Interviewer: The site pairs greasy helical surfaces with a loop carrying acidic side chains. How does one binder satisfy both? The target is a DIP1984 family protein from Gammaproteobacteria, and the binder is a nanobody, numbered sequentially along its chain.

Target: MKLPEALLLRSDQQKKIISLKQRINANVLVQDGDQPSEDPNELLKQVFSLIQEFQKLSYAIHETNALTKLNDGRSLLALLTLRDEFVEQHKTLTAAISNTSRESCLLYTS

Starting nanobody: QVQLVESGGGLVQAGGSLRLSCAASESISSLAAVGWFRQAPGPEREFVATILILLGMTYYRNSVKGRFTISRDNAKNTVYLQMNNMKPEDTAVYYCAAQEALRYIGERYYDYWGQGTQVTVSS

Co-folded model of the target and the binder:
Amino acid sequence: MKLPEALLLRSDQQKKIISLKQRINANVLVQDGDQPSEDPNELLKQVFSLIQEFQKLSYAIHETNALTKLNDGRSLLALLTLRDEFVEQHKTLTAAISNTSRESCLLYTS
Amino acid sequence: QVQLVESGGGLVQAGGSLRLSCAASESISSLAAVGWFRQAPGPEREFVATILILLGMTYYRNSVKGRFTISRDNAKNTVYLQMNNMKPEDTAVYYCAAQEALRYIGERYYDYWGQGTQVTVSS
């Protein structure tokens, strides 16, 4: 999927999410004696699924934008430098962990 | 069968704040909605607020909008009602209630109920 098509799809998904939320509101906020025209539990399932697709698409758009900046040369060089720093930090941390016995594996939580 | 336990009730002066907690015996992620009702001396419980657990959408009685905030913490299986700028008319027993599947947010459509916690607002 090309970036312009992805942006249009995301805009359409956002409009559908807004519409689904309004329909949920209409079907849970009814007055005494009213009957819902739509099952709010089914609307909830539909909007949750659509929000997940929206998040996946939004991530893909952000990733594509980052790669487009990388094609400017400077951005690619900066990213490769940062990746190399992370790889070196991981190697240093892994070596420190390997020198520690399993019985003294301690106290660190994320 | 989900059990709900309210806490945080008590005495507060007008203009003050309280936070109510509703702890669930099971994951609140299995519930469609959790909300609060209150009963003053008189015939009926009245709706206060509800949050849809999955989406975080919130609904409030008009008289508490802007003063009360409902929120959830899924990791603690707890729903909160932050009550600010409290008034004597907020004096009531507050009940936590839950829906397994999403329905109307009226009293008769909630499946599980706590035993209530007293909130008293002195003038």

Designer: Its starting contacts are mostly hydrophobic. In CDR2, Leu54 and Leu55 cover the target's Leu44, Val47 and Phe48, while Met57 and Tyr59 meet a second helix. CDR3 lies along the target's Val28 to Val30 and reaches Pro40, Asn41 and Leu44. All structures and binding changes here are computed, not measured.

Interviewer: Would L102Y in CDR3 raise or lower binding?

Designer: Lower it sharply, the prediction says. The binder's Leu102 nestles among the target's Val28, Pro40, Asn41 and Leu44, and also makes a backbone hydrogen bond to Asn41. With tyrosine, no reliable pose emerges. The long, rigid ring probably fits that space poorly.

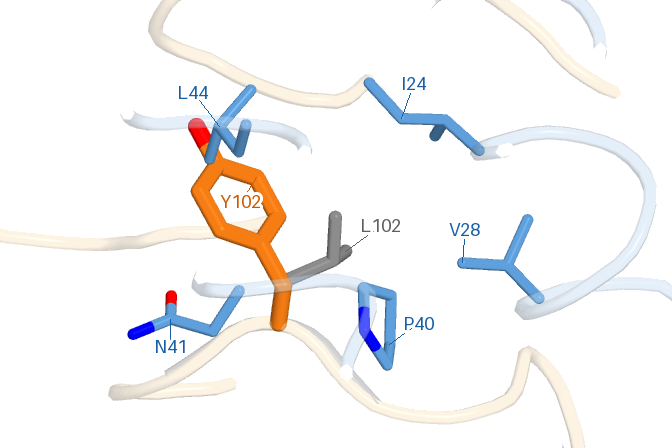
L102Y laid onto the earlier pose, with the old side chain gray, the new one orange, and target residues including Val28, Pro40 and Leu44 blue. In every panel, a dashed line is a polar contact in that particular model; the discussion ignores those that don't recur across predictions.

Interviewer: Is M57D with I105D a gain or a loss?

Designer: A large predicted loss, with no dependable pose. Met57 in CDR2 rests on the target's Lys21 and Ile24. Ile105 in CDR3 covers the target's Val28 and Leu29, bonding backbone to backbone with Val28. Aspartates put charge on both greasy contacts, though either replacement could be responsible.

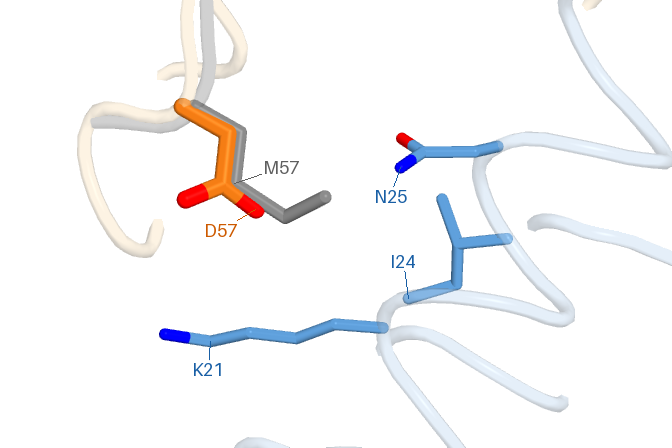
M57D laid onto the earlier pose, beside target Lys21, Ile24 and Asn25.

Interviewer: Does L102N make the binder stick better?

Designer: No, modelled binding is far worse, and the mutant's placement is uncertain. Asparagine is close to leucine in size, but its amide is a poor partner for the target's Val28 and Leu44. Size alone seems insufficient here.

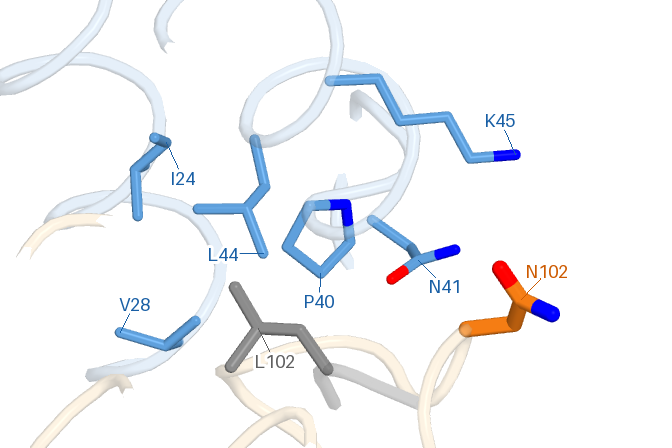
L102N laid onto the earlier pose, among target Val28, Pro40, Asn41 and Leu44.

Interviewer: Does L52E in CDR2 leave binding unchanged?

Designer: No, predicted binding drops steeply, and no convincing complex forms. The binder's Leu52 only grazes the target's Ile24, so lost contact explains little. Perhaps a carboxylate is costly so near the hydrophobic patch, or leucine supports the loop's shape.

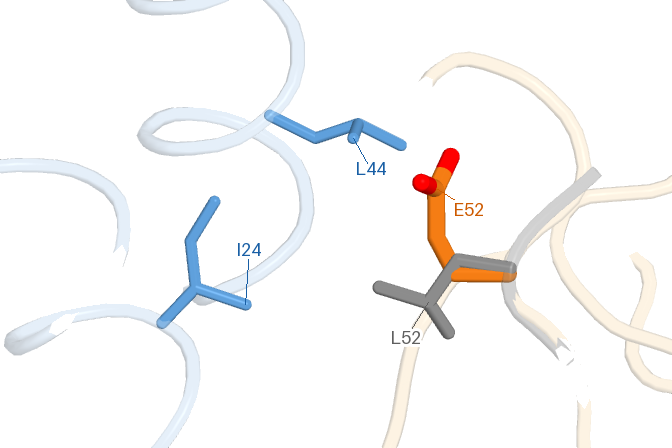
L52E laid onto the earlier pose, near target Ile24 and Leu44.

Interviewer: If the binder carried Y59R, would binding get stronger?

Designer: No, it is expected to weaken. Tyr59 in CDR2 hydrogen-bonds to the target's Asn25 and lies against Val28 and Leu29. Arginine can donate hydrogen bonds too, but presumably cannot stand in for the ring, and the model finds no settled pose.

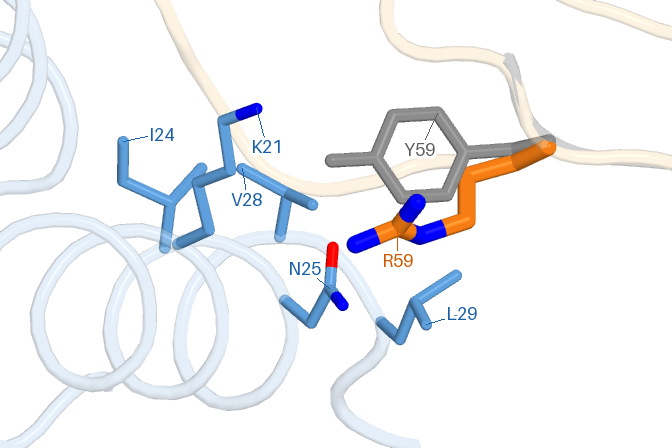
Y59R laid onto the earlier pose, beside target Asn25, Val28 and Leu29.

Interviewer: Would Y104E in CDR3 disrupt binding?

Designer: No, computed binding looks about the same. Tyr104 leans on the target's Val30, whereas glutamate meets Pro36 in a shifted pose. The ring appears dispensable, but with nothing gained, the starting sequence remains the working design.

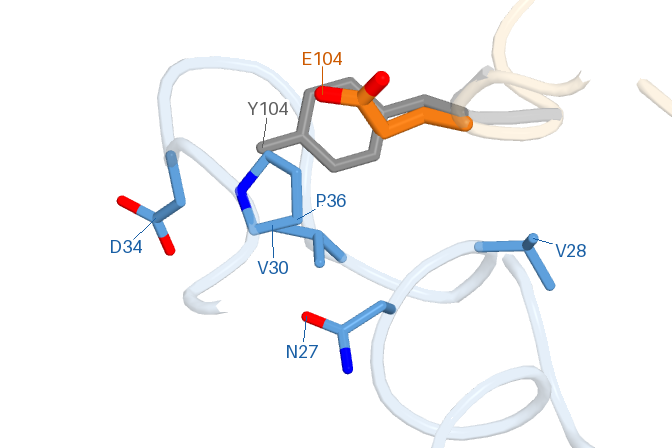
Y104E with the old binder laid onto the new pose, near target Val30, Asp34 and Pro36.

Interviewer: Which way would L102R move binding?

Designer: Far down, most likely, with no trustworthy pose. Arginine would bring a long, charged side chain to where leucine meets the target's Val28 and Leu44. Burying that charge is probably expensive.

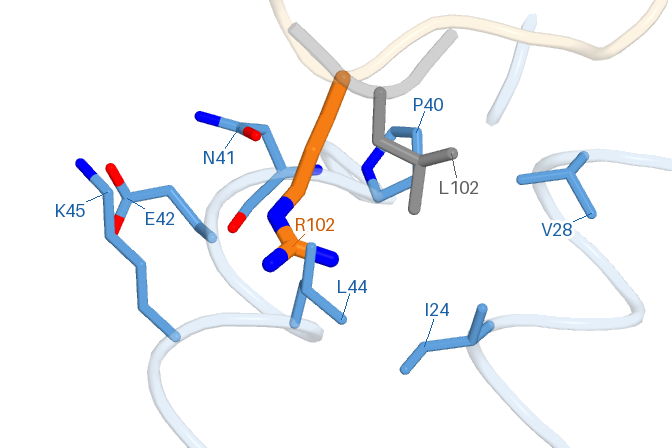
L102R laid onto the earlier pose, among target Val28, Pro40, Glu42 and Leu44.

Interviewer: Gain or loss for I105L with G106K, both in CDR3?

Designer: A predicted gain, and this mutant becomes the working design. Leu105 keeps the packing and backbone bond with the target's Val28 but gives up Leu29. Gly106 has no steady contact, while lysine brushes the target's Val30, Gln31 and Asp32. These modest changes do not show which replacement helps.

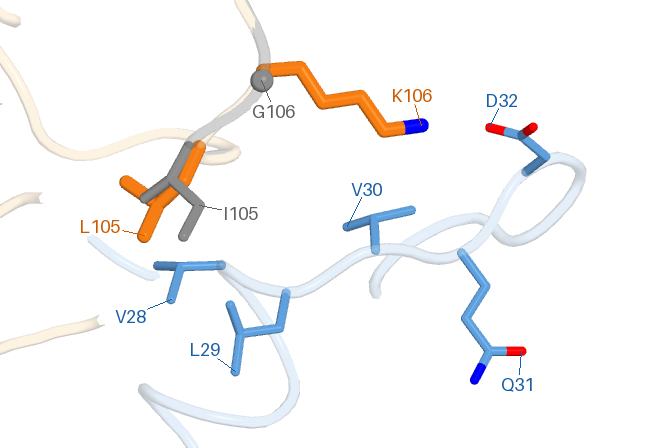
I105L and G106K with the old binder laid onto the new pose, along target Val28 to Asp32.

Interviewer: Does L55F in CDR2 with A101K in CDR3 improve the grip?

Designer: No, predicted binding is much worse. Phe55 keeps leucine's contacts with the target's Leu44, Val47 and Phe48 and adds Ile51, but the pose shifts and the binder's Leu54 loses Leu44. Lys101, like alanine, hardly meets the target's Asn41. The ring may crowd its neighbor, although the lysine cannot be cleared.

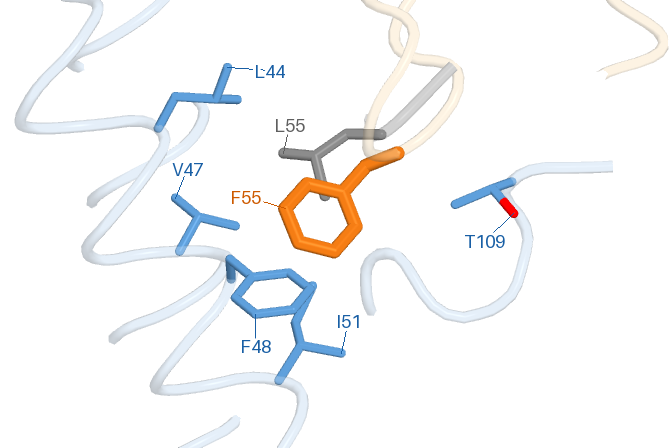
L55F against target Leu44, Val47, Phe48 and Ile51.

Interviewer: Does binding stay put with A101E?

Designer: Yes, roughly, in the model. Glutamate rests more fully on the target's Asn41. As the pose shifts, the binder's Lys106 gains contact with Gln31 and a hydrogen bond to the Val30 backbone. The extra contacts bring no clear benefit, so alanine stays.

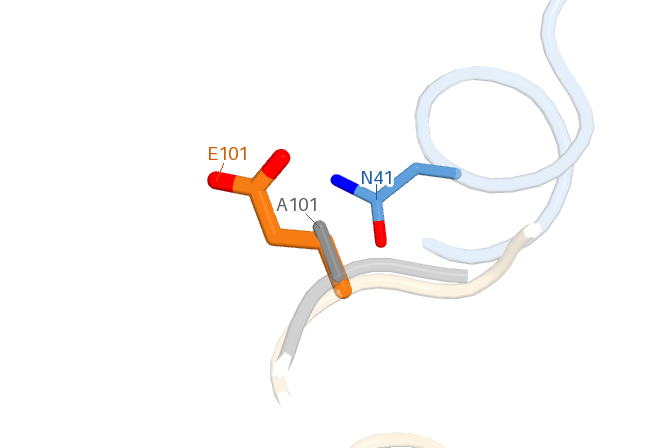
A101E beside target Asn41.

Interviewer: Would L102H with Y104V strengthen binding?

Designer: No, it is predicted to weaken greatly, leaving no credible pose. Histidine puts a polar ring in leucine's hydrophobic seat, and valine shortens a side chain now touching the target's Val30 and Pro36. The earlier mutants point toward position 102, but this pair cannot separate the effects.

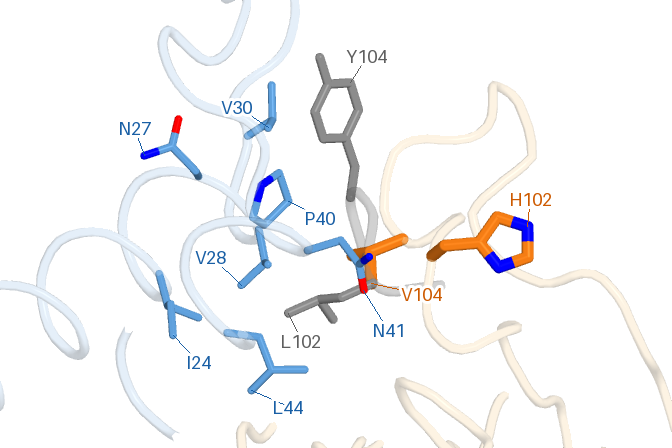
L102H and Y104V laid onto the earlier pose, near target Val28, Val30, Pro40 and Leu44.

Interviewer: Would L105F disturb binding?

Designer: Yes, computed binding falls. Phenylalanine retains the packing and backbone bond with the target's Val28 and reaches Leu29. However, the pose moves and the binder's Met57 loses the target's Ile24. The ring may be too bulky to sit there without displacing the binder.

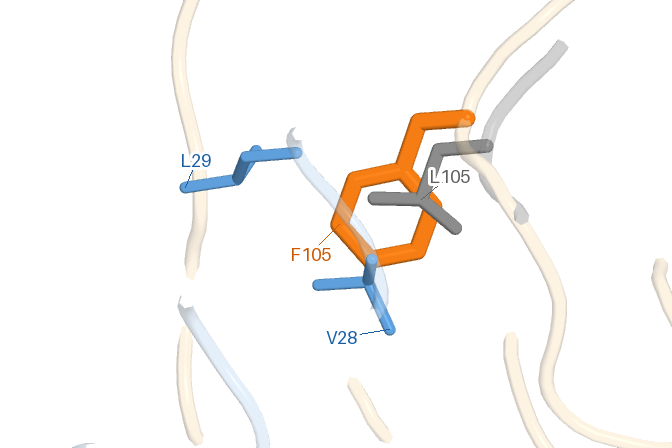
L105F beside target Val28 and Leu29.

Interviewer: Would L52D in CDR2 with R103D in CDR3 raise or lower binding?

Designer: Lower it greatly, by prediction, and the pose is unresolved. Leu52 only skims the target's Ile24, and Arg103 its Val28 and Pro40. An acid at 52 again accompanies a loss, while Asp103 might be repelled by the target's Asp39. Their shares are unknown.

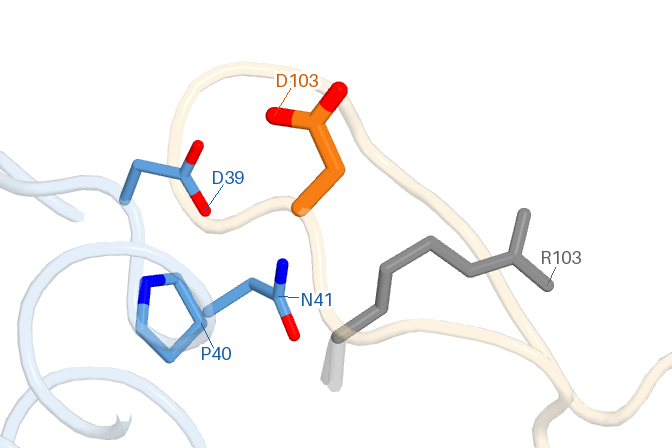
R103D laid onto the earlier pose, near target Asp39, Pro40 and Asn41.

Interviewer: Is M57Y with R103V a gain or a loss?

Designer: Seemingly a loss, in the model. Tyr57 keeps the target's Lys21 but loses Ile24, and Val103 is as lightly engaged as arginine. The pose shifts, bringing the binder's Leu55 onto the target's Ile51. Methionine's flexibility may matter, but so may the missing arginine.

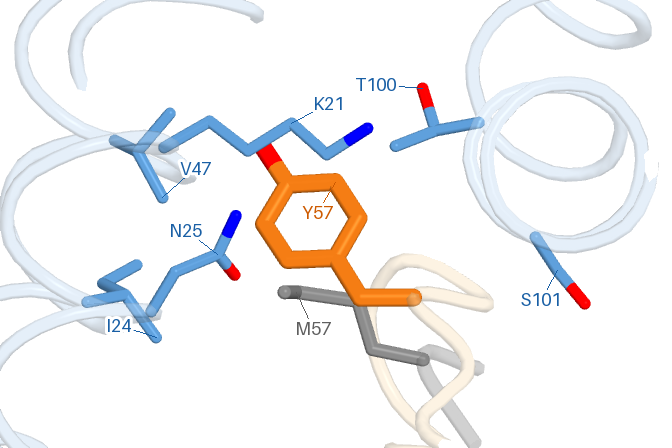
M57Y near target Lys21, Ile24 and Ser101.

Interviewer: Does K106E make it stick better?

Designer: No, predicted binding stays roughly where it is. Glutamate settles against the target's Val30 in a shifted pose, replacing lysine's glancing contacts. Since reversing the charge matters so little, attraction to the target's Asp32 is unlikely to be important at this position. Lysine stays.

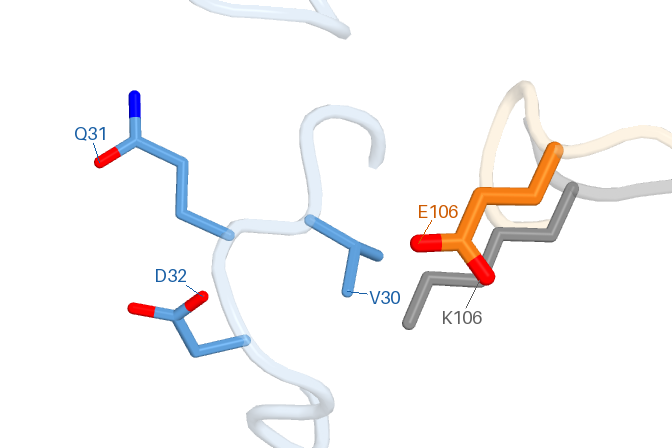
K106E beside target Val30, Gln31 and Asp32.

Interviewer: Does Y104R leave binding as it is?

Designer: No, modelled binding goes up, and the working design takes this replacement. Arginine keeps tyrosine's contacts with the target's Val30 and Pro36 and adds a hydrogen bond to the Asp34 backbone. That bond, which glutamate does not make, plausibly explains the gain, even though the binder's Met57 loses the target's Ile24.

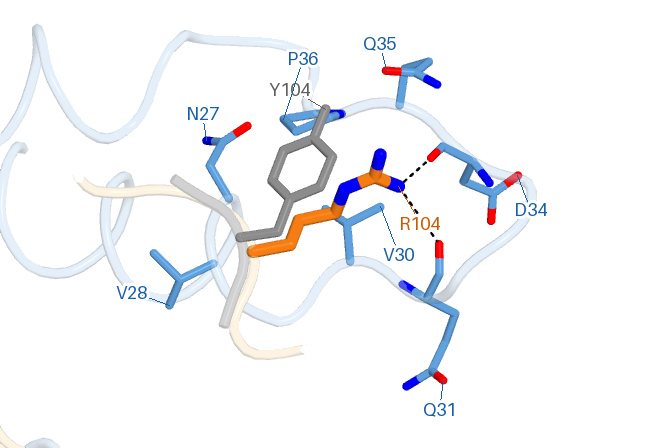
Y104R beside target Val30, Asp34 and Pro36.

Interviewer: With L102A, would binding get stronger?

Designer: No, it is expected to weaken severely. Alanine still touches the target's Pro40 and Asn41 and keeps a backbone hydrogen bond to Asn41, but loses a second one and cannot reach Val28 or Leu44. The binder's Leu52 picks up Leu44 and Met57 regains Ile24, apparently without making up for the vacated space.

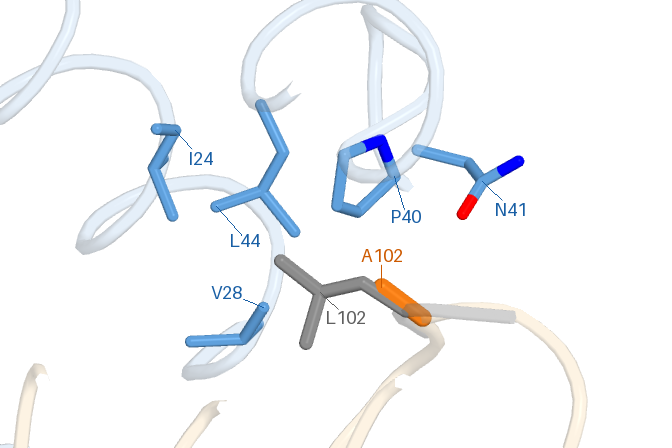
L102A among target Val28, Pro40, Asn41 and Leu44.

Interviewer: Would L55I disrupt binding?

Designer: No, it enhances predicted binding and joins the working design. Isoleucine holds the target's Leu44, Val47 and Phe48 and adds Ile51. Phenylalanine reaches Ile51 too, but here the binder's Leu54 keeps its contacts. Different branching at the same size seems to fit this helix better.

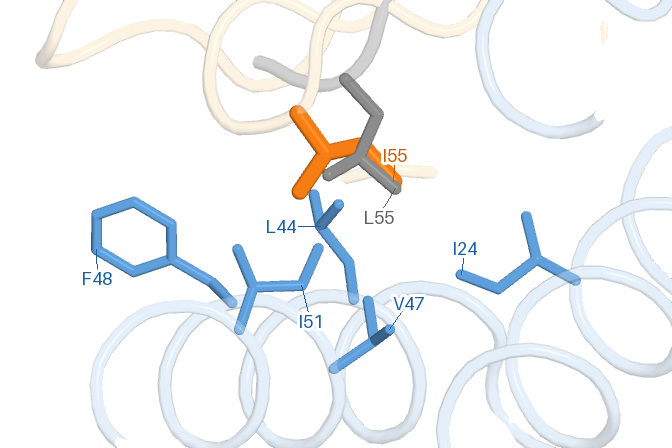
L55I against target Leu44, Val47, Phe48 and Ile51.

Interviewer: Which design comes out best overall?

Designer: The one carrying L55I, Y104R, I105L and G106K. Its predicted binding is far better than the start's, and its modelled interface is confident.

Final nanobody: QVQLVESGGGLVQAGGSLRLSCAASESISSLAAVGWFRQAPGPEREFVATILILIGMTYYRNSVKGRFTISRDNAKNTVYLQMNNMKPEDTAVYYCAAQEALRRLKERYYDYWGQGTQVTVSS

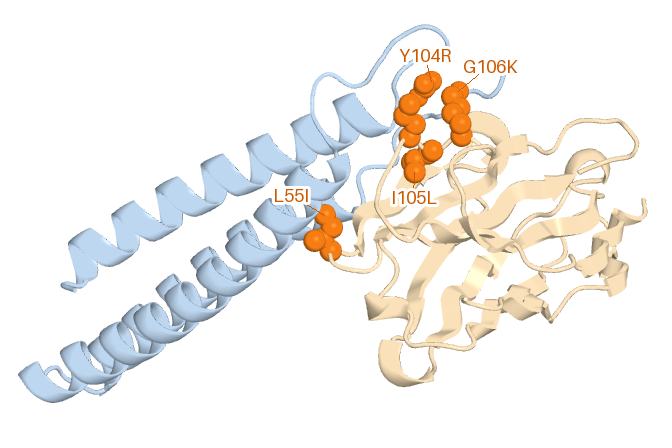
The final complex, with the target pale blue, the binder pale orange and side chains that differ from the start as orange spheres.

Interviewer: So what does this target want from a binder?

Designer: The predictions favor closely fitted aliphatic side chains at the center. Leucine at binder position 102 suits the space between the target's Val28 and Leu44 better than any smaller, polar, charged or aromatic alternative tried. Leu54 and Ile55 cover the target's helix from Leu44 to Ile51, and Leu105 holds Val28 by packing and a backbone bond. Tyr59 supplies both a ring and a hydrogen bond to the target's Asn25. Met57 is worth keeping, though it is never replaced alone.

Charge is better placed along the target's loop. There the predictions favor Arg104, which bonds to the Asp34 backbone, while the binder's unchanged Arg108 forms a salt bridge with Asp32. Position 106 accepts either charge, and 101 tolerates glutamate. The predictions argue against acids at 52, arginine at 59, phenylalanine at 105 and, less certainly, at 55, and replacing Leu102.